Shaping a minibinder for a PadR-like transcriptional regulator

A site that mixes oily side chains with charged groups and exposed loop backbone poses a chemical problem: a binder has to cover the nonpolar surface without leaving the polar groups beside it cut off from both water and partners. The target here, a PadR-like family transcriptional regulator from Actinomycetes, presents such a site across several helices and loops. Every structure and binding outcome described below is computed, and none is measured.

The target sequence is: MASSQTDLAVLAVLSITPTTGYAVRKTIHEQLSAFWSESFGQIYPSIARLKESGLIEATAGGRTGSAQYALTDAGRAHLLDLLSSPPVPSRPRSGTLLRLFFGHLLGPSACADLVQASKTRAEHQLTELAATRALVEAERTSDPTTEPHTRYWLLTISAGEHTARATIAWADEALTELAKLPA

The starting design, a minibinder of 63 residues, is: SESDKEIYSALVLFWLFAAFRIRRAREDGELSKEEARRLRNALSDEFVRIMRALEEEERRRRR

Predicted complex (target, then binder):
Amino acid sequence: MASSQTDLAVLAVLSITPTTGYAVRKTIHEQLSAFWSESFGQIYPSIARLKESGLIEATAGGRTGSAQYALTDAGRAHLLDLLSSPPVPSRPRSGTLLRLFFGHLLGPSACADLVQASKTRAEHQLTELAATRALVEAERTSDPTTEPHTRYWLLTISAGEHTARATIAWADEALTELAKLPA
Amino acid sequence: SESDKEIYSALVLFWLFAAFRIRRAREDGELSKEEARRLRNALSDEFVRIMRALEEEERRRRR
């Protein structure tokens, strides 16, 4: 189960362009990790399994000498099967919410600090998503032929923006309620 | 750092957009299969080199 999620991410990146394991890892880390929890320690083992299974193949490396990988036909078919399968359910986990559930043990001041930290992270995430949106929109304007990919990317950015805004709204409500509690 | 994360994310996006342009140029007949492969390999190598150099610079600043 967990390895098939990693396999999906690796195959998806390689469907864009053949590249090195390092570049696959950086793409997953910088662009895909917002969508689900992922163990980045499993990326190189996933590449090894996919190569042994014939789903990706090593190609001639560039000047750096690092191996590059490309999808095989079987790899493309497997990627489509994984994408078409129902998503594996994931449960969002929040250390903030766990601590708030037992917040009577911490008191309202400590809980307010937790909520404020969560709000600050959501505000930062919103800023990052706005920057990413600007780059994607600029590319769509300058080269409309990227539209088949960028339109889907904008939907995922929008989901992240809604999530961040919802977290901020919740945090403001929680801070108001926490301020009413006796010390 | 937050600004470092923005730089890394932007570089990944620029690299991916360049890869799309190379593929489109191949599909439109502007590049041969071999020309496109050479450009993709060179682009990927340059991306890795730049990303590693930025990571090394970040480590130096944090010491």
């Amino acid at each position: 189960m967990a390895s098939s999620q990693t396999d999906l991410a690796v195959l998806a990146v390689l469907s864009i362009t053949p590249t090195t394991g390092y570049a696959v890892r950086k793409t997953i880390h910088e662009q895909l990790s917002a969508f689900w929890s992922e163990s980045f320690g499993q990326i190189y083992p996933s590449i090894a399994r996919l190569k042994e299974s014939g789903l990706i193949e090593a190609t001639a490396g560039g000047r750096t000498g690092s191996a590059q990988y490309a999808l095989t036909d079987a790899g493309r078919a497997h990627l489509l099967d994984l994408l078409s399968s129902p998503p594996v359910p994931s449960r969002p986990r929040s250390g903030t919410l766990l601590r708030l559930f037992f917040g009577h043990l911490l008191g309202p001041s400590a809980c307010a600090d937790l909520v404020q930290a969560s709000k600050t992270r959501a505000e930062h995430q919103l800023t990052e998503l706005a920057a990413t949106r600007a780059l994607v929109e600029a590319e769509r304007t300058s080269d409309p032929t990227t539209e088949p990919h960028t339109r889907y990317w904008l939907l995922t950015i929008s989901a992240g923006e809604h999530t961040a805004r919802a977290t901020i709204a919740w945090a403001d409500e929680a801070l108001t309620e926490l301020a009413k509690l006796p010390a | 750092s937050e600004s470092d994360k923005e730089i890394y994310s932007a570089l990944v996006l620029f690299w991916l957009f360049a890869a799309f342009r190379i593929r489109r140029a191949r599909e439109d007949g502007e590049l041969s299969k071999e020309e496109a492969r050479r450009l993709r390999n060179a682009l990927s190598d340059e991306f890795v080199r730049i990303m590693r150099a930025l990571e090394e610079e970040e480590r130096r600043r944090r010491r």

The binder meets the target with two helices. Each variant makes one or two swaps in the current lead, which at the outset is the starting design.

What does the charge reversal R49E do in the binder's second helix? Predicted binding is sharply reduced. R49 has no lasting contact with the target, yet with glutamate there the binder cannot be placed reliably, so the contacts do not explain the result. One possibility is that the new acid repels the binder's own D45 and E46, a helical turn away.

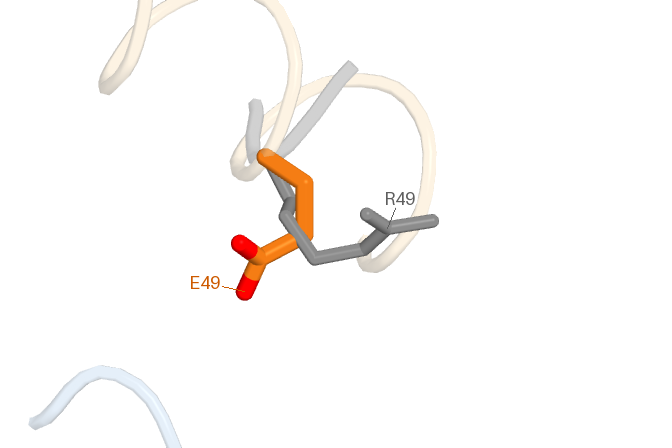
R49E is overlaid on the earlier design's pose, with the old side chain gray and the new one orange; target residues, blue in these close-ups, are too distant to appear here. Only one of the repeated predictions is pictured each time, with dashes for its possible hydrogen bonds; only those that persist from model to model count as bonds in the text.

How does F14E fare in the first helix? It ranks far worse than the starting design. F14 rests against the target's L135, whereas the variant has no dependable modelled position. Glutamate probably makes a poor neighbor for leucine, since it would shed water without finding an opposite charge.

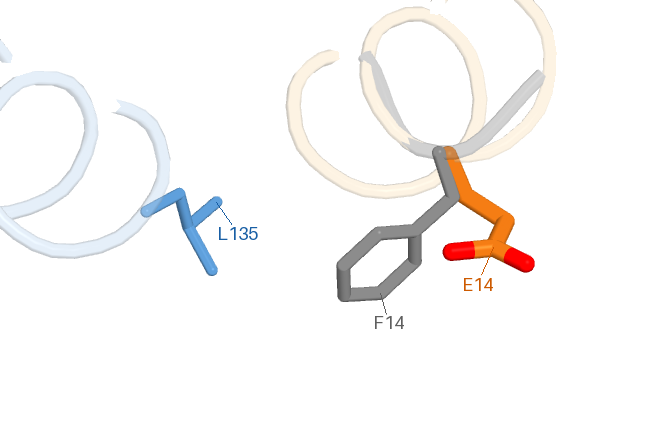
F14E is overlaid on the earlier pose, beside the target's L135.

What happens when F20L in the first helix joins N41K in the second? The pair is expected to reduce affinity greatly. F20 nestles among the target's I16, H149 and W153, while N41 only grazes the target's A60 and Q68. After the swaps, the arrangement of the complex is uncertain. Leucine may fill the aromatic ring's space poorly, but this variant cannot separate the two effects.

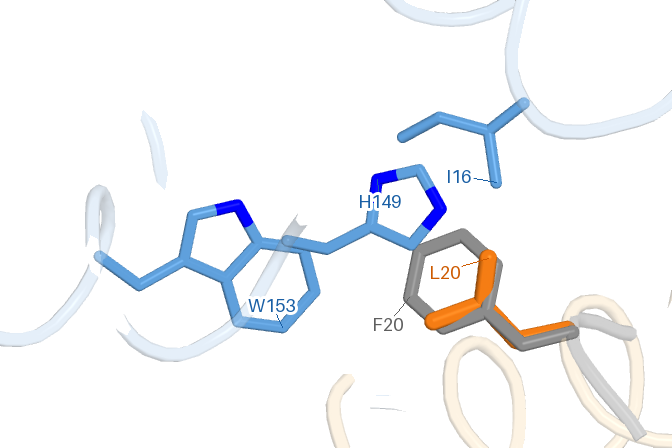
F20L is overlaid on the earlier pose, with the target's I16, H149 and W153.

What does N41K do alone? It too ranks far worse, with no convincing bound structure. This swap is therefore enough for a large loss, and the effect of F20L remains unknown. The faint contacts of N41 explain little, although a long, charged lysine may be harder than a compact amide to fit beside the target's loop at A60 and Q68.

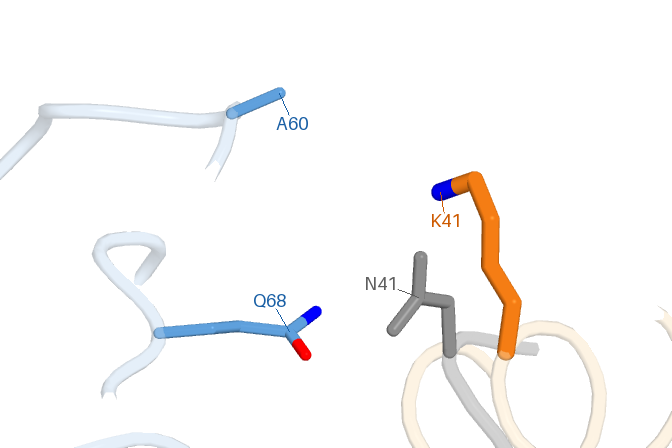
N41K appears with the target's A60 and Q68.

How does the first helix respond to Y8R? The swap is predicted to diminish binding severely. Y8 lies against the target's E30, so arginine might seem a natural partner, but the variant settles into no trustworthy pose. A plausible charge pair is evidently not sufficient in this sequence.

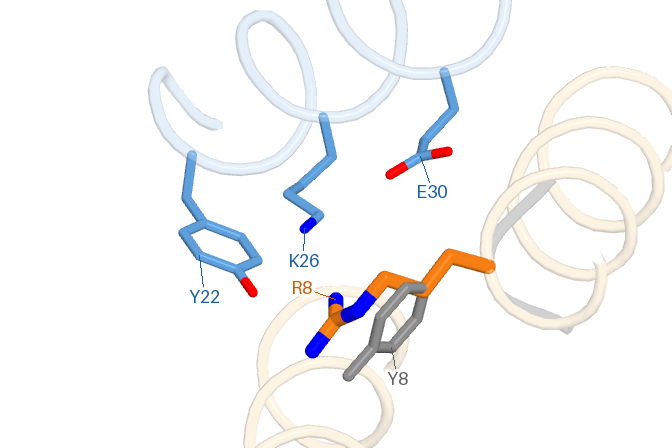
Y8R is overlaid on the earlier pose, near the target's Y22, K26 and E30.

What follows from R23Q in the first helix together with M51L in the second? Predicted binding is reduced. R23 hydrogen bonds to the target's S15 backbone and to its H149, while Q23 holds no steady contact. L51 covers the target's Y22 and K26 just as methionine does. The lost hydrogen bonds are the likelier cause, though neither swap is tested alone.

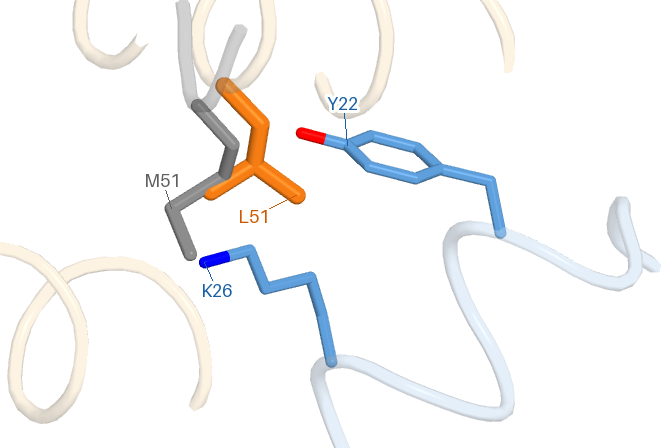
M51L is shown with the target's Y22 and K26.

Where do L13M and R52L, one in each helix, leave the design? They leave it ranking far worse. L13 sits among the target's Q31, L135 and W153, and R52 leans on the target's Y22, but the variant's placement is too uncertain to assign new contacts. Flexible methionine may cost more to hold still, or leucine may suit the tyrosine less well than the longer arginine does.

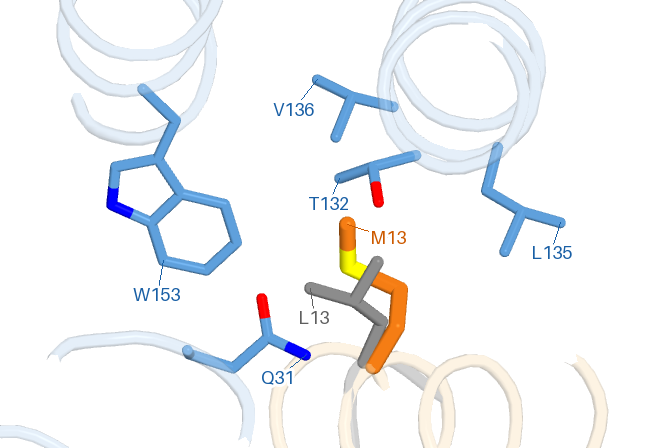
L13M is overlaid on the earlier pose, among the target's Q31, T132, L135, V136 and W153.

What if N41K is paired with F47Y, also in the second helix? Affinity is expected to fall steeply, and no clear binding mode emerges. In the current lead, N41 brushes the target's A60 and Q68, and F47 covers the target's A23. Because N41K alone gives a large loss, this says little about the added tyrosine hydroxyl, except that it brings no rescue.

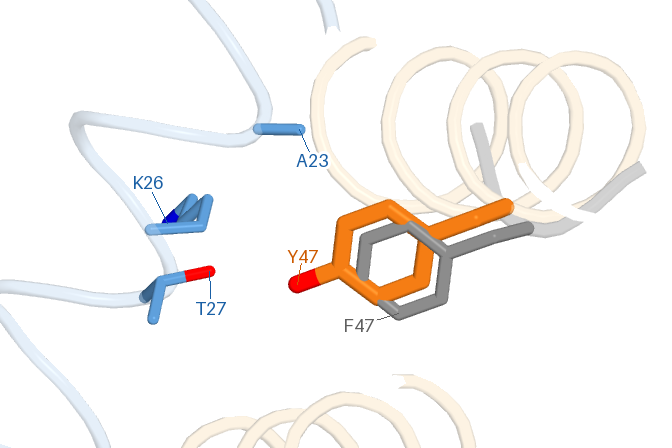
F47Y is drawn with the target's A23, K26 and T27.

What comes of replacing an acid in each helix through E2R and D45T? The variant ranks far worse. E2 touches and hydrogen bonds to the target's H124. D45 lies along the target's G62 and T64 and hydrogen bonds to its R63 backbone and its Q68. With both replaced, the binder has no reliable position. Losing these hydrogen bond acceptors could loosen either end of the interface, but each swap's share is unknown.

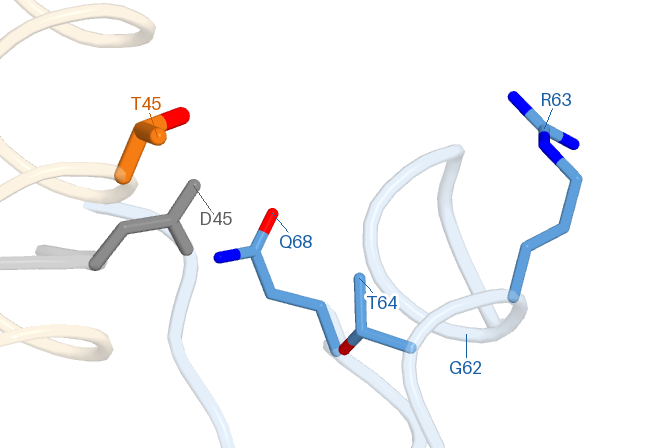
D45T appears beside the target's G62, R63, T64 and Q68.

How do V12T and W15L work out in the middle of the first helix? Together they are predicted to diminish binding greatly. V12 fits against the target's T27, E30 and Q31, and W15 spreads over the target's T17, T19 and A23. No credible complex is modelled for the variant. Threonine adds polarity and leucine covers less area than tryptophan, so either could weaken the packing.

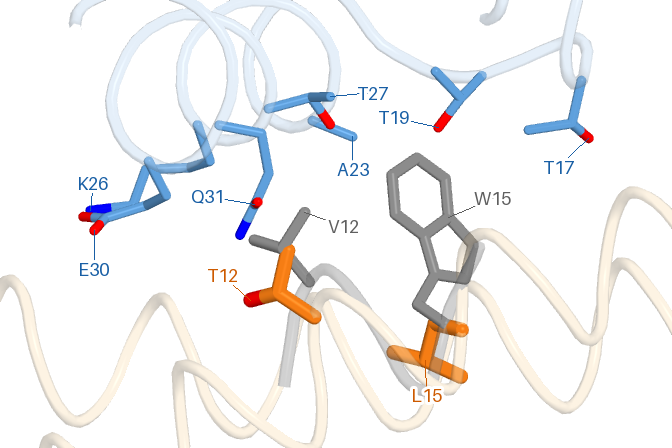
W15L and V12T are overlaid on the earlier pose, with the target's T17, T19, A23, K26, T27, E30 and Q31.

What is the effect of R24F in the first helix with R40H in the second? Predicted binding drops a long way. Both arginines rest on target loops, R24 at T145 and R40 at P18, and their replacements leave the pose unresolved. Rigid rings may follow these loops less easily than flexible arginines, and the loss of positive charge could also matter.

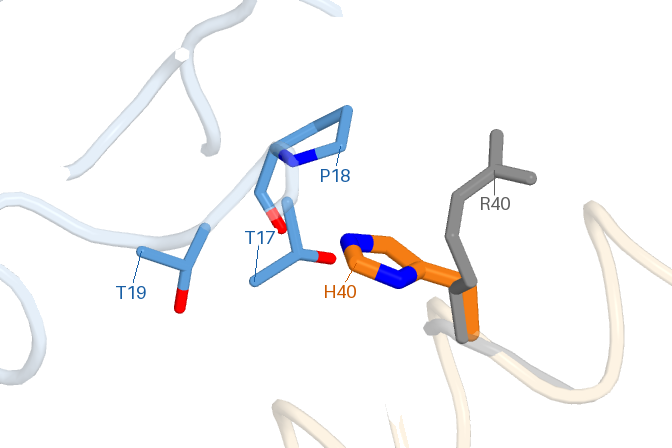
R40H is overlaid on the earlier pose, next to the target's T17, P18 and T19.

How does the combination of Y8W and R40F compare? It ranks far worse than the starting design, which is still the current lead. Y8 meets the target's E30 and R40 the target's P18, but where the new rings would sit cannot be established. Aromatic groups often stack well on proline, so the old contacts offer no clear explanation.

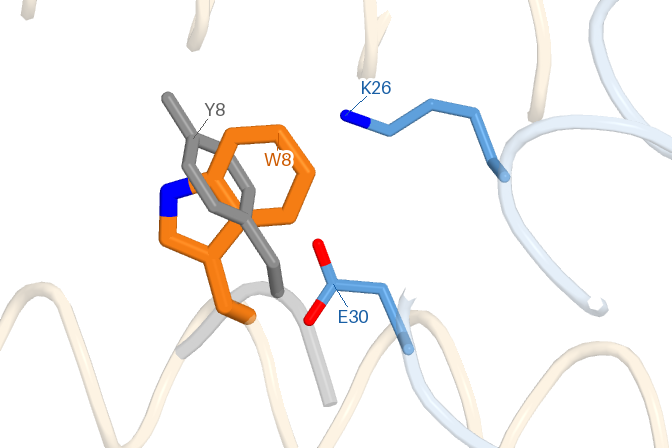
Y8W is overlaid on the earlier pose, with the target's K26 and E30.

What happens when Y8R comes with R23N? This pair is expected to enhance affinity, and the variant becomes the current lead. R8 keeps tyrosine's packing against the target's E30 and adds a salt bridge to it. N23 gives up arginine's hydrogen bonds to the target's S15 backbone and H149, bonding instead to the backbone of the target's I16. The gain comes even though the binder's E2 now lies near a like charge, the target's E128.

Y8R alone ranks far worse, so its effect depends on the residue at binder position 23. Perhaps the short asparagine fits the loop in a way that neither arginine nor glutamine does, letting the helix settle where R8 can pair. R23N is not tested alone, and the improvement over the start belongs to the two swaps together.

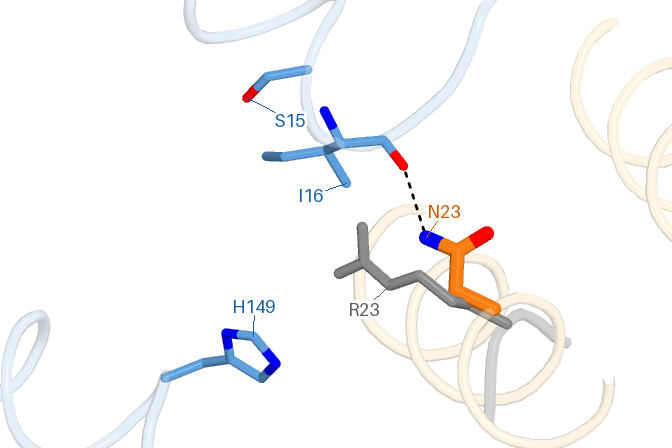
R23N is shown with the target's S15, I16 and H149.

What does L13F do in the first helix of this new lead? Predicted binding is essentially unchanged, and the swap is not kept. Like leucine, F13 touches the target's Q31 and W153, but it trades the target's L135 for T132 and V136. Elsewhere, the binder's R40 and S44 gain packing against the target's T17 and T19, respectively. The patch seems to have room for a ring without rewarding it.

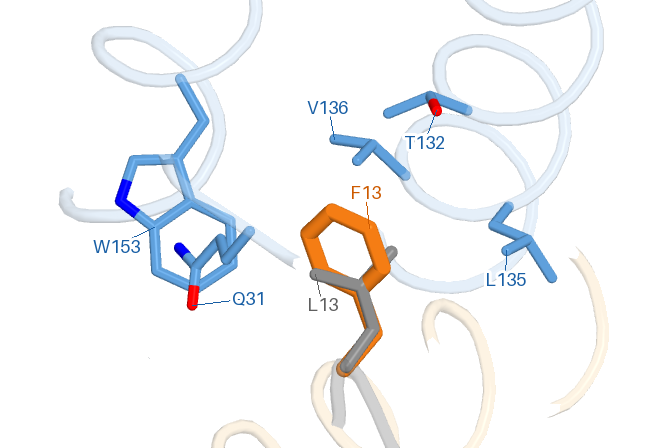
L13F sits among the target's Q31, T132, L135, V136 and W153.

How does A42R fare in the second helix? It is predicted to boost binding, and it joins Y8R and R23N in the current lead. Neither alanine nor arginine makes a persistent target contact here, although the binder's S44 gains packing against the target's T19. That contact also appears with L13F without a net benefit, so it is an incomplete explanation. An indirect effect on helix position or charge balance is possible.

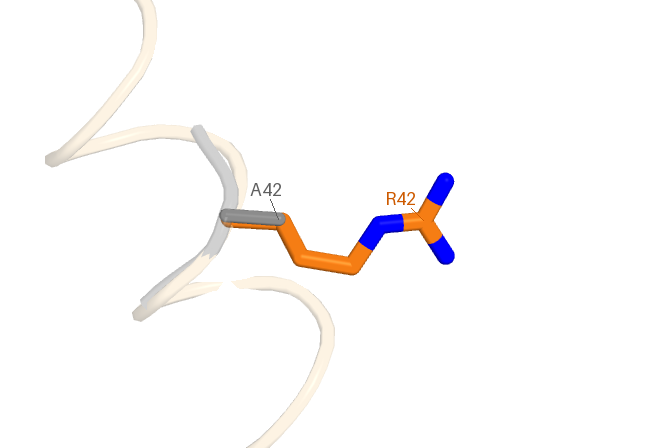
A42R is shown with no target residue near enough to draw.

What does R49E do now that the binder carries Y8R, R23N and A42R? Once again it ranks far worse, and arginine stays. Neither side chain engages the target steadily, but the binder shifts. Its R24 and N41 lose hydrogen bonds to the target's backbone at T145 and A60, respectively, and its S44 loses packing against the target's T19. A large loss in both backgrounds suggests that this position influences the pose indirectly, perhaps through charge.

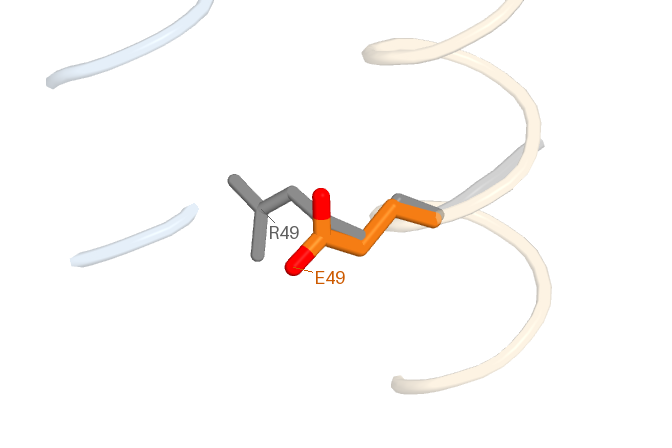
R49E is shown with the old binder overlaid on the new pose and no target residue within drawing range.

What results from E2T in the first helix with F47Y in the second? Predicted binding is reduced, so neither is carried forward. T2 removes the like charge near the target's E128, which it only skims, but gives up packing against the target's H124. Y47 covers the target's A23 as phenylalanine does. The binder's E6 and F17 gain contact with the target's A131 and T150, while its N41 loses the hydrogen bond to the target's A60 backbone and its S44 loses packing against the target's T19. The losses may outweigh the gains, though neither swap can be singled out.

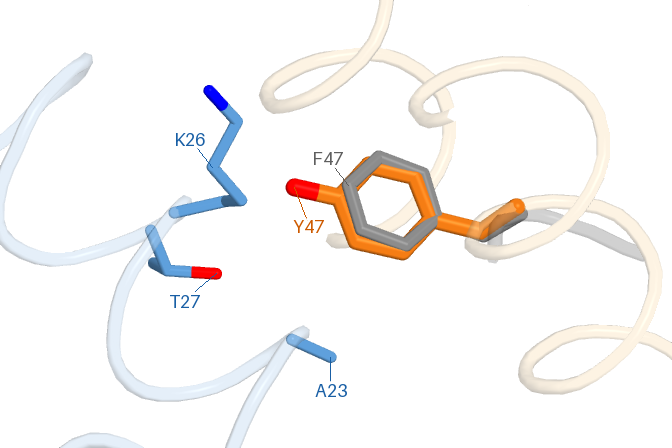
F47Y appears alongside the target's A23, K26 and T27.

The best design overall carries Y8R, R23N and A42R. It ranks far better than the start, and its interface is predicted with confidence.

Its sequence is: SESDKEIRSALVLFWLFAAFRINRAREDGELSKEEARRLRNRLSDEFVRIMRALEEEERRRRR

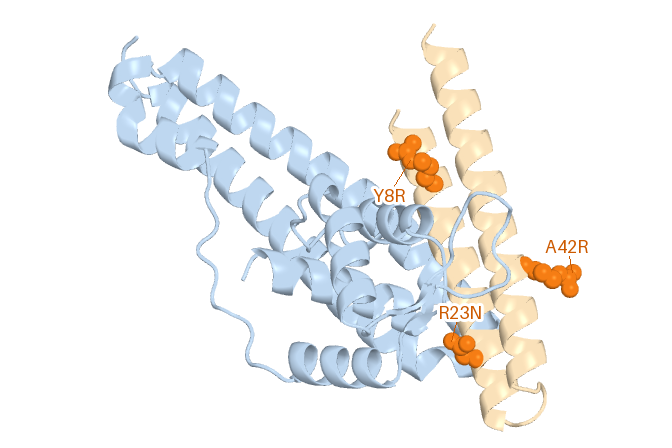
The whole final complex has the target in pale blue and the binder in pale orange, with the side chains changed by Y8R, R23N and A42R as orange spheres.

The predictions favor a binder whose first helix offers a broad nonpolar face. Its L13, F14, L16, F17 and F20 cover the target's I16, L135, V136 and W153, while its V12 and W15 lie along the target's stretch from T17 to Q31. On the second helix, the nonpolar F47, V48 and M51 cover the target's Y22, A23 and K26. Among these binder positions, single swaps show that 14 fares badly with an acid and that 13 accepts leucine or phenylalanine. The case for the others rests on modelled contacts or paired swaps.

Around that face, the predictions favor matched charges and short polar side chains. The binder's K5 and R8 pair with the target's E30, its R21 with the target's E139 and D143, and its E55 with the target's K26. The binder's N23 and N41 hydrogen bond to loop backbone at the target's I16 and A60, and its S44 and D45 to the target's T19 and Q68. Arginine is preferred at binder positions 42 and 49, despite making no steady contact. The swaps to avoid, by these predictions, are F14E, N41K, R49E, and Y8R without R23N.